# A nanobody interface on the formate dehydrogenase F4B subunit

A helical leucine lies at the middle of this site, with other nonpolar side chains beside it and glutamates about a turn away on either side. The target is the F4B subunit of a Rhizobium formate dehydrogenase, possibly a single domain of it, and the binder is a 124-residue nanobody. All structures here are computer models, and every effect on binding is estimated from those models rather than measured.

Target sequence: MSGHHHDAEAFLALVEQKRGQDTQRTPIQAAILTALELGIANDSRTFSRLLGISHALVLRELTALTERGDALHIVKRDERTLRTHYEPLAGAHPRTACINI

Starting nanobody: QVQLQESGGGLVQAGGSLRLSCTVSGRIYDLAAMGWFRQAAGKGREFVAAMIWSSGRTYHTDSVKGRFTISKDSAKNTMYLQMNSLKPEDTAVYYCAHMDLGISVRSASNYDNWGQGTQVTVSS

Predicted structure:
């Protein structure tokens, strides 16, 4: 927990930069995209754990982000847990290594 | 679902000190920001100070740097603003505020939850 302070501040700076590129995104939406680009999370449960944000809130923000349809798309969703996997749309730097089938 | 309650305001002479408290009901996420803003009569809300909850990283507006200190007591879910060397220009209603993810912490529009405010009056 304490060993993440440097990483957390660097992450937040990147999120702020990402949000500045599209001010219609909420801070959490920008954080989802930032974590995806960094390859540290590509599903809702992993993102929820890493950021300490409730899974329900992550799912709500992810739904809003996908409704715009310009940054990422849903790959699969676990019907029981609602854990939702996503990847960047074409033209971003896709990271399919985190989606092992 | 975060609710905020400020306390500790009052009347004080110039050069004096006050400590404001903001008690939070509900969950404060690790990367959340808690902030202090103030509003003088006839003006908009002005950024005073903020902190990232888990890391304790702090931000202050220039006019209060060195005089005001933001801190927390995690066990009490409470944020503080220690205000020293108070000036008449510090007279305002002080608000605490919260946002789930602490980016652009100086901008009032990013904060989702606000307290009702506490009056600080600094007399000459």
């Amino acid at each position: 927990m304490s060993g993440h302070h440097h990483d957390a501040e660097a992450f937040l700076a990147l999120v702020e930069q990402k949000r500045g590129q599209d001010t219609q995104r909420t801070p959490i939406q920008a954080a989802i995209l930032t974590a995806l680009e960094l390859g540290i999370a590509n599903d809702s449960r992993t993102f929820s754990r890493l950021l300490g944000i409730s899974h329900a809130l992550v799912l709500r923000e992810l739904t809003a982000l996908t409704e715009r349809g310009d940054a990422l798309h849903i790959v699969k969703r676990d019907e029981r847990t609602l854990r939702t996997h996503y990847e960047p749309l074409a033209g971003a730097h896709p990271r399919t290594a985190c989606i092992n089938i | 679902q975060v609710q905020l309650q400020e306390s500790g305001g009052g009347l004080v002479q110039a050069g004096g000190s006050l400590r404001l408290s903001c008690t939070v009901s509900g969950r404060i996420y690790d990367l959340a920001a808690m902030g202090w803003f103030r509003q003088a009569a006839g003006k908009g809300r002005e950024f005073v100070a903020a902190m990232i909850w888990s890391s304790g990283r702090t931000y202050h507006t220039d006019s209060v740097k060195g005089r005001f200190t933001i801190s927390k007591d995690s066990a009490k879910n409470t944020m503080y603003l220690q205000m020293n060397s108070l000036k008449p220009e510090d007279t305002a209603v002080y608000y605490c505020a919260h946002m789930d993810l602490g980016i652009s912490v100086r901008s009032a529009s990013n904060y989702d939850n606000w307290g009702q405010g506490t009056q600080v009056t600094v007399s000459s």

Residues are numbered sequentially along each chain, without an antibody numbering scheme. The central leucine is the target's Leu12, and in the starting model it meets binder Ile52 from CDR2 and Leu101 and Ile103 from CDR3. Each mutant is built on the baseline, the best design up to that point, and compared with it.

## CDR3 against Leu12 and Pro27

The first mutant combines Arg27Gln, Ser54Thr and Leu101Phe, and it ranks worse than the starting design. In the baseline, binder Arg27 and Ser54 only graze target Gly52 and His5, respectively, whereas Leu101 rests against target Leu12, Pro27 and Ile28. The mutant cannot be placed reliably on the target, so its contacts are unknown. A rigid phenyl ring may fit poorly where the leucine sits, although the other swaps could contribute.

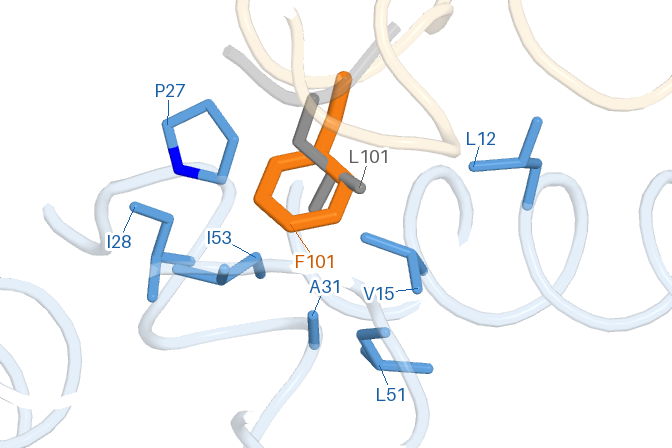
Leu101Phe near target Leu12, Pro27 and Ile28, with the old side chain in gray, the new one in orange and target residues in blue. Throughout, dashed lines are the polar contacts of just the one model drawn; the text goes by what most predictions agree on, which may be fewer bonds.

With Leu101Phe, Ile103Leu and Ser104Leu together, predicted binding is reduced. Binder Ile103 originally lies across target Leu12, Val15, Arg19 and Pro27, and Ser104 forms a hydrogen bond to target Glu16. The swaps reshape the nonpolar surface of CDR3 and remove the hydroxyl needed for that bond. No dependable complex emerges to show which change matters most.

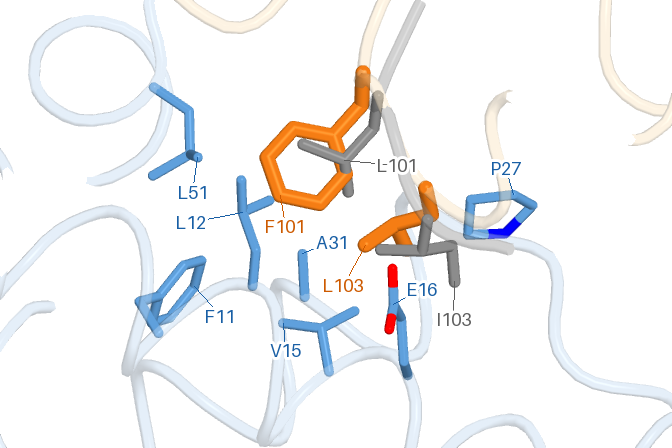
Leu101Phe and Ile103Leu with target Phe11, Leu12, Val15, Glu16 and Pro27.

A mutant carrying Ala32Gly, Leu101Phe and Ile103Leu also ranks worse. Binder Ala32 has no consistent contact with the target, and the binding mode is again uncertain. Because Ser104 is intact here, the two CDR3 swaps at the nonpolar patch are plausible causes, but glycine could also loosen CDR1.

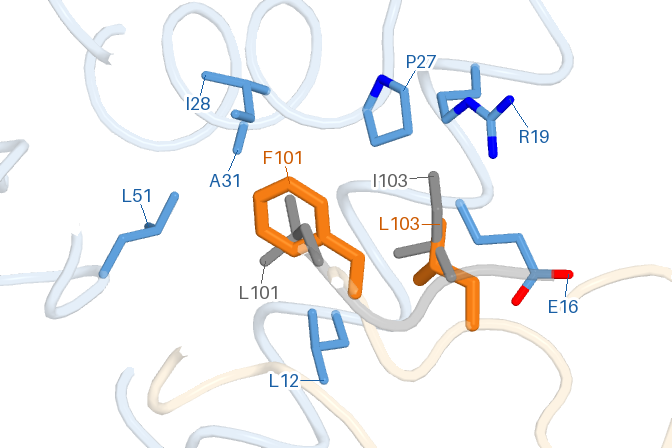
Leu101Phe and Ile103Leu with target Leu12, Arg19, Pro27 and Ile28.

Ile52Arg, Ile103Leu and Ser104Leu jointly reduce predicted binding. The baseline uses these positions to cover target Leu12 and its neighbours and to bond with Glu16, and the mutant has no well-defined position on the target. Leucine has the same volume as isoleucine but branches farther from the backbone, so even that conservative swap can alter a loop's fit. The result cannot be assigned to any one of the three.

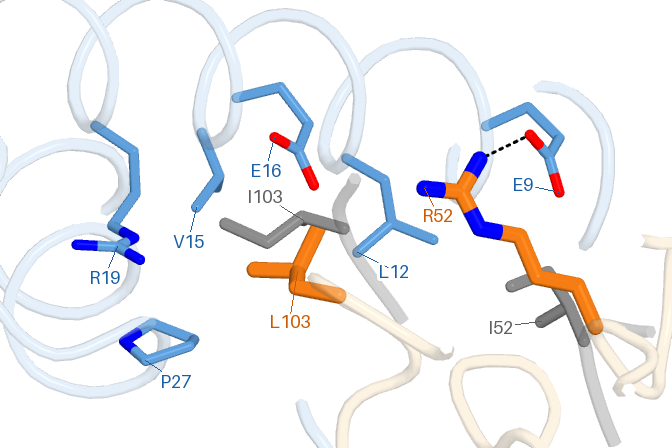
Ile103Leu and Ile52Arg with target Glu9, Leu12, Val15, Glu16 and Pro27.

## The acidic edge at Glu9 and Glu16

The combination of Ile28Thr, Ala32Asn and Arg57Lys ranks worse. Neither CDR1 position holds a stable target contact in the baseline, but binder Arg57 forms a salt bridge with target Glu9. Lysine keeps the charge while giving up the reach and flat hydrogen-bonding group of arginine. That difference, or the more polar CDR1, might explain why the modelled complex becomes unreliable.

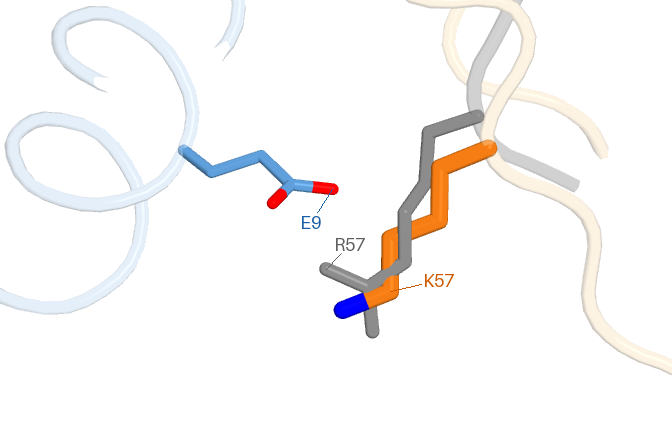
Arg57Lys beside target Glu9.

Ser104Gly on its own reduces predicted binding. The swap removes the hydroxyl of the serine that bonds to target Glu16 and gives the CDR3 backbone more freedom, and the binder no longer settles into a clear pose. The starting interface therefore appears to depend on this serine, either for its bond or for the shape of the loop.

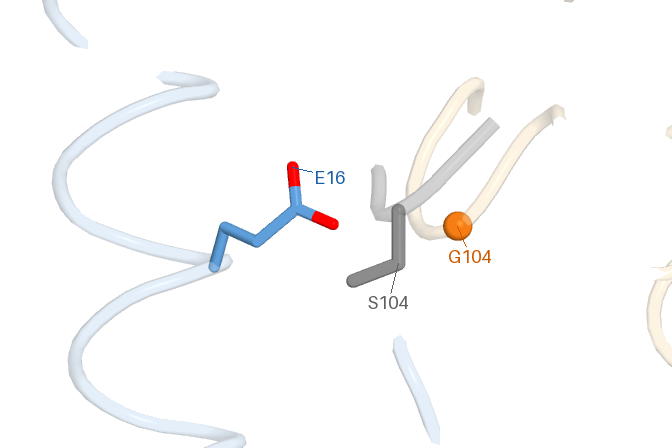
Ser104Gly beside target Glu16.

Changing CDR2 by Ile52Leu, Ser55Glu and Arg57Leu gives a mutant that ranks worse. In the baseline these residues meet target Leu12, His5 and Glu9, respectively, while the mutant's placement is too uncertain to describe. It loses the positive partner of Glu9 and adds a negative charge nearby, which would be expected to suit an acidic surface poorly.

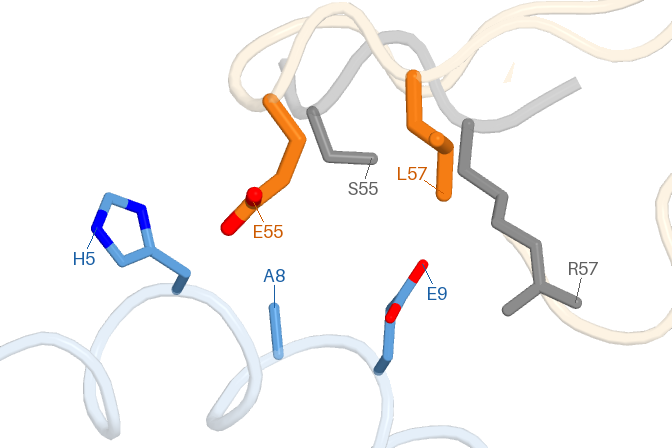
Ser55Glu and Arg57Leu with target His5, Ala8 and Glu9.

When Ile52Arg is made alone, predicted binding is greatly improved. The isoleucine contacts only target Leu12, and the arginine keeps that contact while adding a salt bridge to Glu9. It probably suits this boundary because its hydrocarbon stem can lie on the leucine while its charged tip reaches the glutamate. Elsewhere, binder Tyr29 leaves target Gly52 and gains Leu57. This mutant becomes the baseline, and its result suggests that the accompanying CDR3 swaps masked the benefit of Ile52Arg earlier.

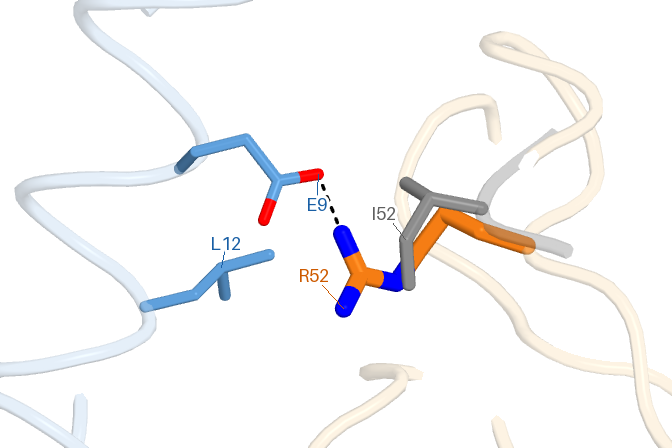
Ile52Arg with target Glu9 and Leu12.

Arg52Tyr, Leu101Tyr and Asn110Trp together rank far worse than the new baseline. Aromatic rings replace the arginine that pairs with target Glu9, the leucine on the nonpolar patch and the asparagine that hydrogen-bonds to target Arg19. No trustworthy pose remains. Lost charge pairing and crowding are both reasonable explanations, and this mutant does not separate them.

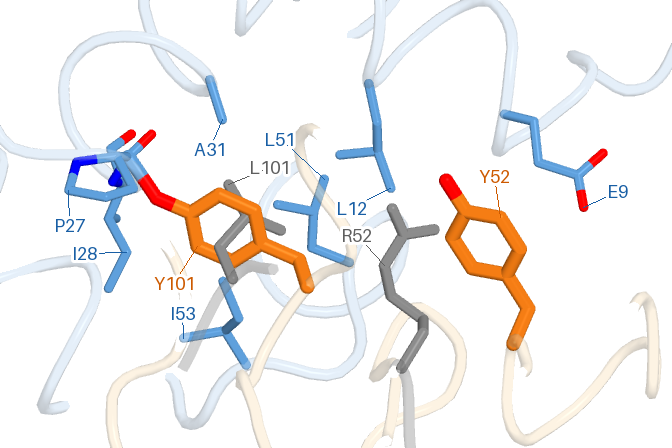
Leu101Tyr and Arg52Tyr with target Glu9, Leu12, Pro27 and Ile28.

Predicted binding is sharply reduced by Arg52Gly, Ser54Arg and Arg57Ser. Binder Gly52 keeps neither the salt bridge to target Glu9 nor the contact with Leu12, and Ser57 offers Glu9 a hydrogen bond in place of a salt bridge. The new Arg54, like the serine before it, makes no lasting target contact. Binder Leu31 gains target Leu12, while Asp100 loses target Leu57. The likely lesson is that a positive charge helps only where it can reach the acid.

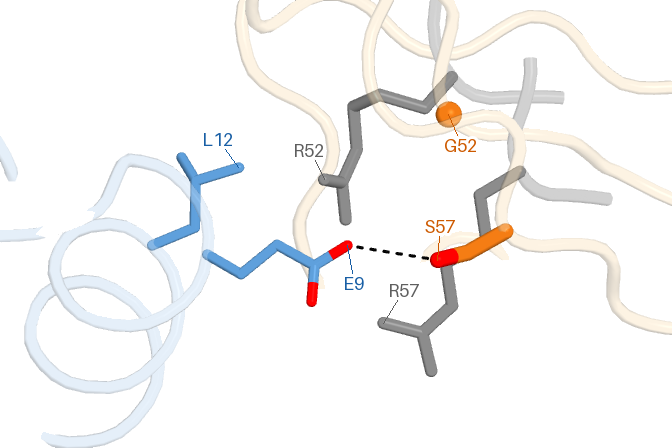
Arg52Gly and Arg57Ser with target Glu9 and Leu12.

## CDR1 and CDR3 across the nonpolar face

The mutant with Arg27Tyr, Tyr29Ser and Ile103Met ranks worse. Binder Tyr27 lacks the arginine's faint contact with target Gly52. Tyr29 lies against target Ile53 and Leu57 and hydrogen-bonds to Ser54, whereas Ser29 makes only a hydrogen bond to the backbone of Leu51. Met103 keeps target Val15, Arg19 and Pro27 but trades Leu12 for Glu16. Binder Leu31 gains target Ala8, Phe11 and Leu12, while the Asp100 contact with Leu57 and the Asn110 bond to Arg19 disappear. With so much rearranged, no single swap can be blamed.

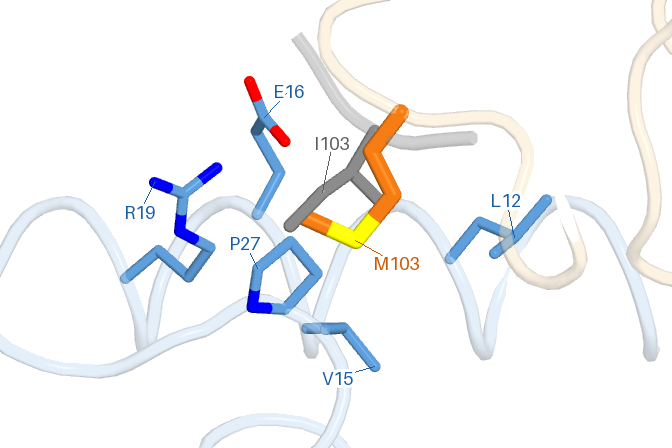
Ile103Met with target Leu12, Val15, Glu16, Arg19 and Pro27.

Ser54Gly, Asp100Tyr and Ile103Val improve predicted binding. Binder Tyr100 covers target Ile53 as well as the Leu57 that the aspartate touches, and an aromatic ring plausibly suits these nonpolar residues better than a carboxylate. Val103 retains the beta branch of isoleucine and the contacts with target Leu12, Val15 and Pro27, exchanging Arg19 for Glu16. Gly54 brushes target His5, where the serine has no regular contact.

CDR1 also adjusts: binder Tyr29 moves to target Leu51 and Gly52, giving up Ile53 and its bonds to Ser54, and Leu31 gains target Ala8. The credit belongs to the three swaps as a group, and all are carried into the baseline.

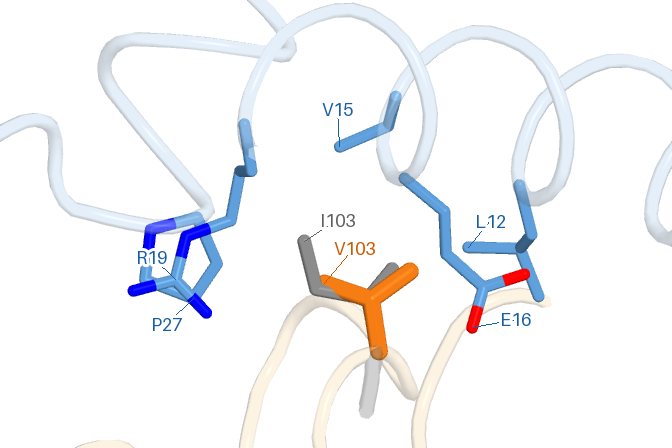
Ile103Val with target Leu12, Val15, Glu16, Arg19 and Pro27.

Tyr29Leu, Leu31Ile and Leu101His yield a mutant that ranks far worse. In this baseline, binder Tyr29 meets target Leu51 and Gly52, Leu31 meets Ala8, Phe11, Leu12 and Leu51, and Leu101 sits among Leu12, Pro27, Ile28, Ala31 and Leu51. The mutant's binding mode is unresolved. A polar imidazole in those surroundings is a likely liability, and the altered branching at position 31 may add to it.

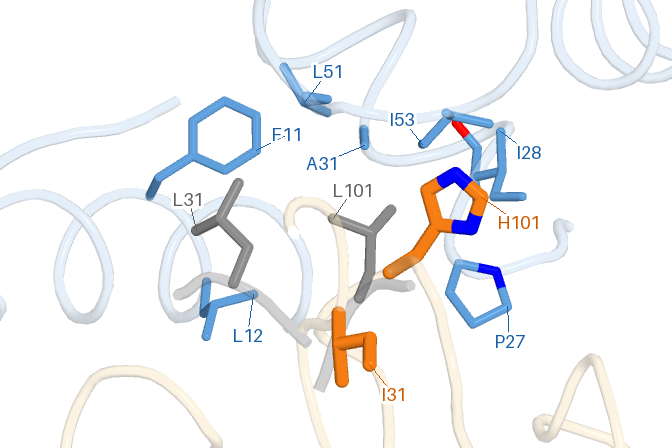
Leu101His and Leu31Ile, laid onto the earlier design's pose, with target Phe11, Leu12, Pro27, Ile28 and Leu51.

The single swap Leu101Arg greatly reduces predicted binding. It puts a long, charged side chain where the leucine is surrounded by nonpolar target residues, and no credible pose is obtained. Unlike position 52, position 101 has no acid among its contacts, so arginine would probably be buried there without a partner.

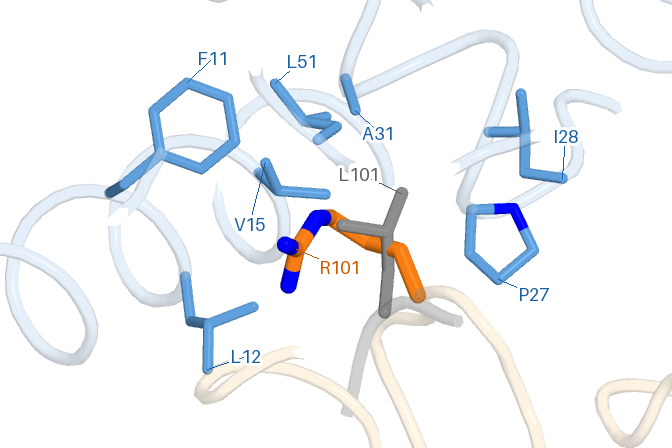
Leu101Arg, laid onto the earlier design's pose, with target Leu12, Pro27, Ile28, Ala31 and Leu51.

Tyr29Ser, Ser104Gly and Asp112Ile together rank better, and all three enter the baseline. Binder Ser29 loses the tyrosine's contacts with target Leu51 and Gly52. Ser104, which by now bonds to target Arg19 instead of Glu16, becomes a glycine that just skims Arg19. At position 112, a marginal contact with target Ile28 gives way to an equally marginal one with Leu57. These contacts do not explain the gain. Ser104Gly is unfavorable alone in the starting design, so its effect may depend on the rest of the interface or be offset here by the other swaps.

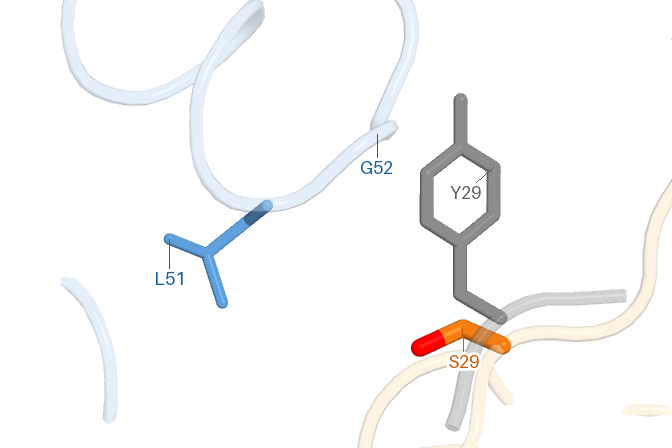
Tyr29Ser with target Leu51 and Gly52.

## The helix bearing His4 and Ala8

With Asp30Ser, Gly54Gln and Leu101Ala, predicted binding is essentially unchanged, and the baseline stays. Binder Ser30 loses the aspartate's contact with target His4 and only grazes Ala8, while Gln54 shifts a light contact from His5 to Ala8. Ala101 keeps target Pro27 but no longer reaches Phe11, Leu12, Ile28 or Ala31. New contacts may compensate, since binder Met99 settles against Pro27 and binder Arg27 bonds to the backbone of target Arg49. Position 101 thus seems to accept a smaller nonpolar residue more readily than a bulkier or charged one.

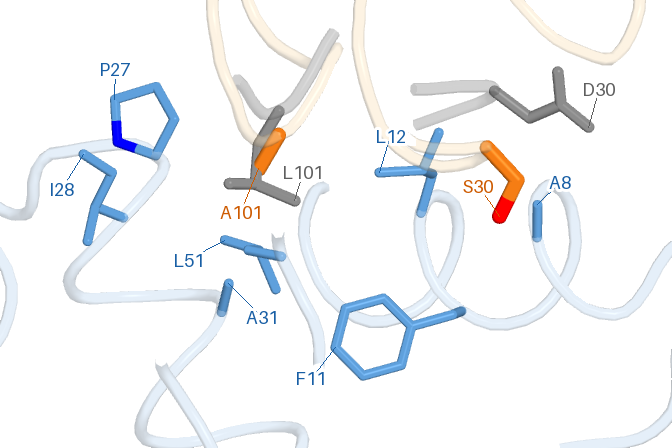
Leu101Ala and Asp30Ser with target Ala8, Phe11, Leu12, Pro27 and Ile28.

Asp30Pro ranks about level with the baseline and is not adopted. The proline gives up target His4 and lies just within reach of Ala8. Neither that contact nor the negative charge at position 30 appears to matter much.

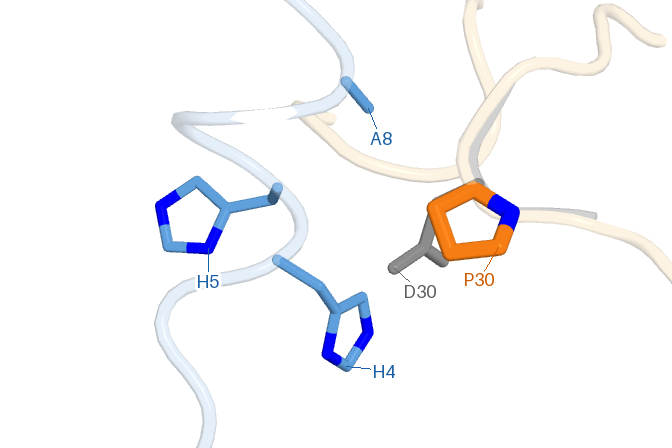
Asp30Pro with target His4, His5 and Ala8.

## The complete interface

The best design overall carries Tyr29Ser, Ile52Arg, Ser54Gly, Asp100Tyr, Ile103Val, Ser104Gly and Asp112Ile. It ranks far better than the starting nanobody, and its interface is predicted with confidence.

Final nanobody: QVQLQESGGGLVQAGGSLRLSCTVSGRISDLAAMGWFRQAAGKGREFVAAMRWGSGRTYHTDSVKGRFTISKDSAKNTMYLQMNSLKPEDTAVYYCAHMYLGVGVRSASNYINWGQGTQVTVSS

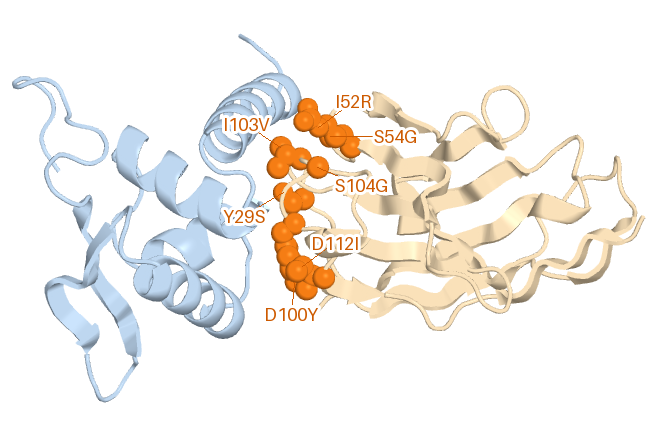
The whole final complex, with the target in pale blue, the binder in pale orange and side chains that differ from the start as orange spheres.

The predictions favor a binder that covers the nonpolar face around target Leu12 and brings a positive charge to its acidic edge. The clearest preference is for arginine at binder position 52, which in the final model lies on Leu12 and forms salt bridges with both Glu9 and Glu16. Binder Ser55 supports it with a hydrogen bond to Glu9.

On the nonpolar face, the models favor compact aliphatic side chains: Leu31 against target Ala8, Phe11 and Leu12, Leu101 against Phe11, Leu12, Pro27, Ile28 and Ala31, and Val103 against Leu12, Val15, Glu16 and Pro27. An aromatic ring fits at position 100, over target Ile53 and Leu57, although its benefit is seen only in combination. Binder Asp30 on target His4 and Asn110 on Pro27 complete the contacts, and position 30 tolerates change.

The predictions argue most directly against arginine at position 101. With less certainty, because the swaps come in groups, they also disfavor aromatic rings there, leucine or methionine at 103, and stripping CDR2 of the positive charge that faces Glu9.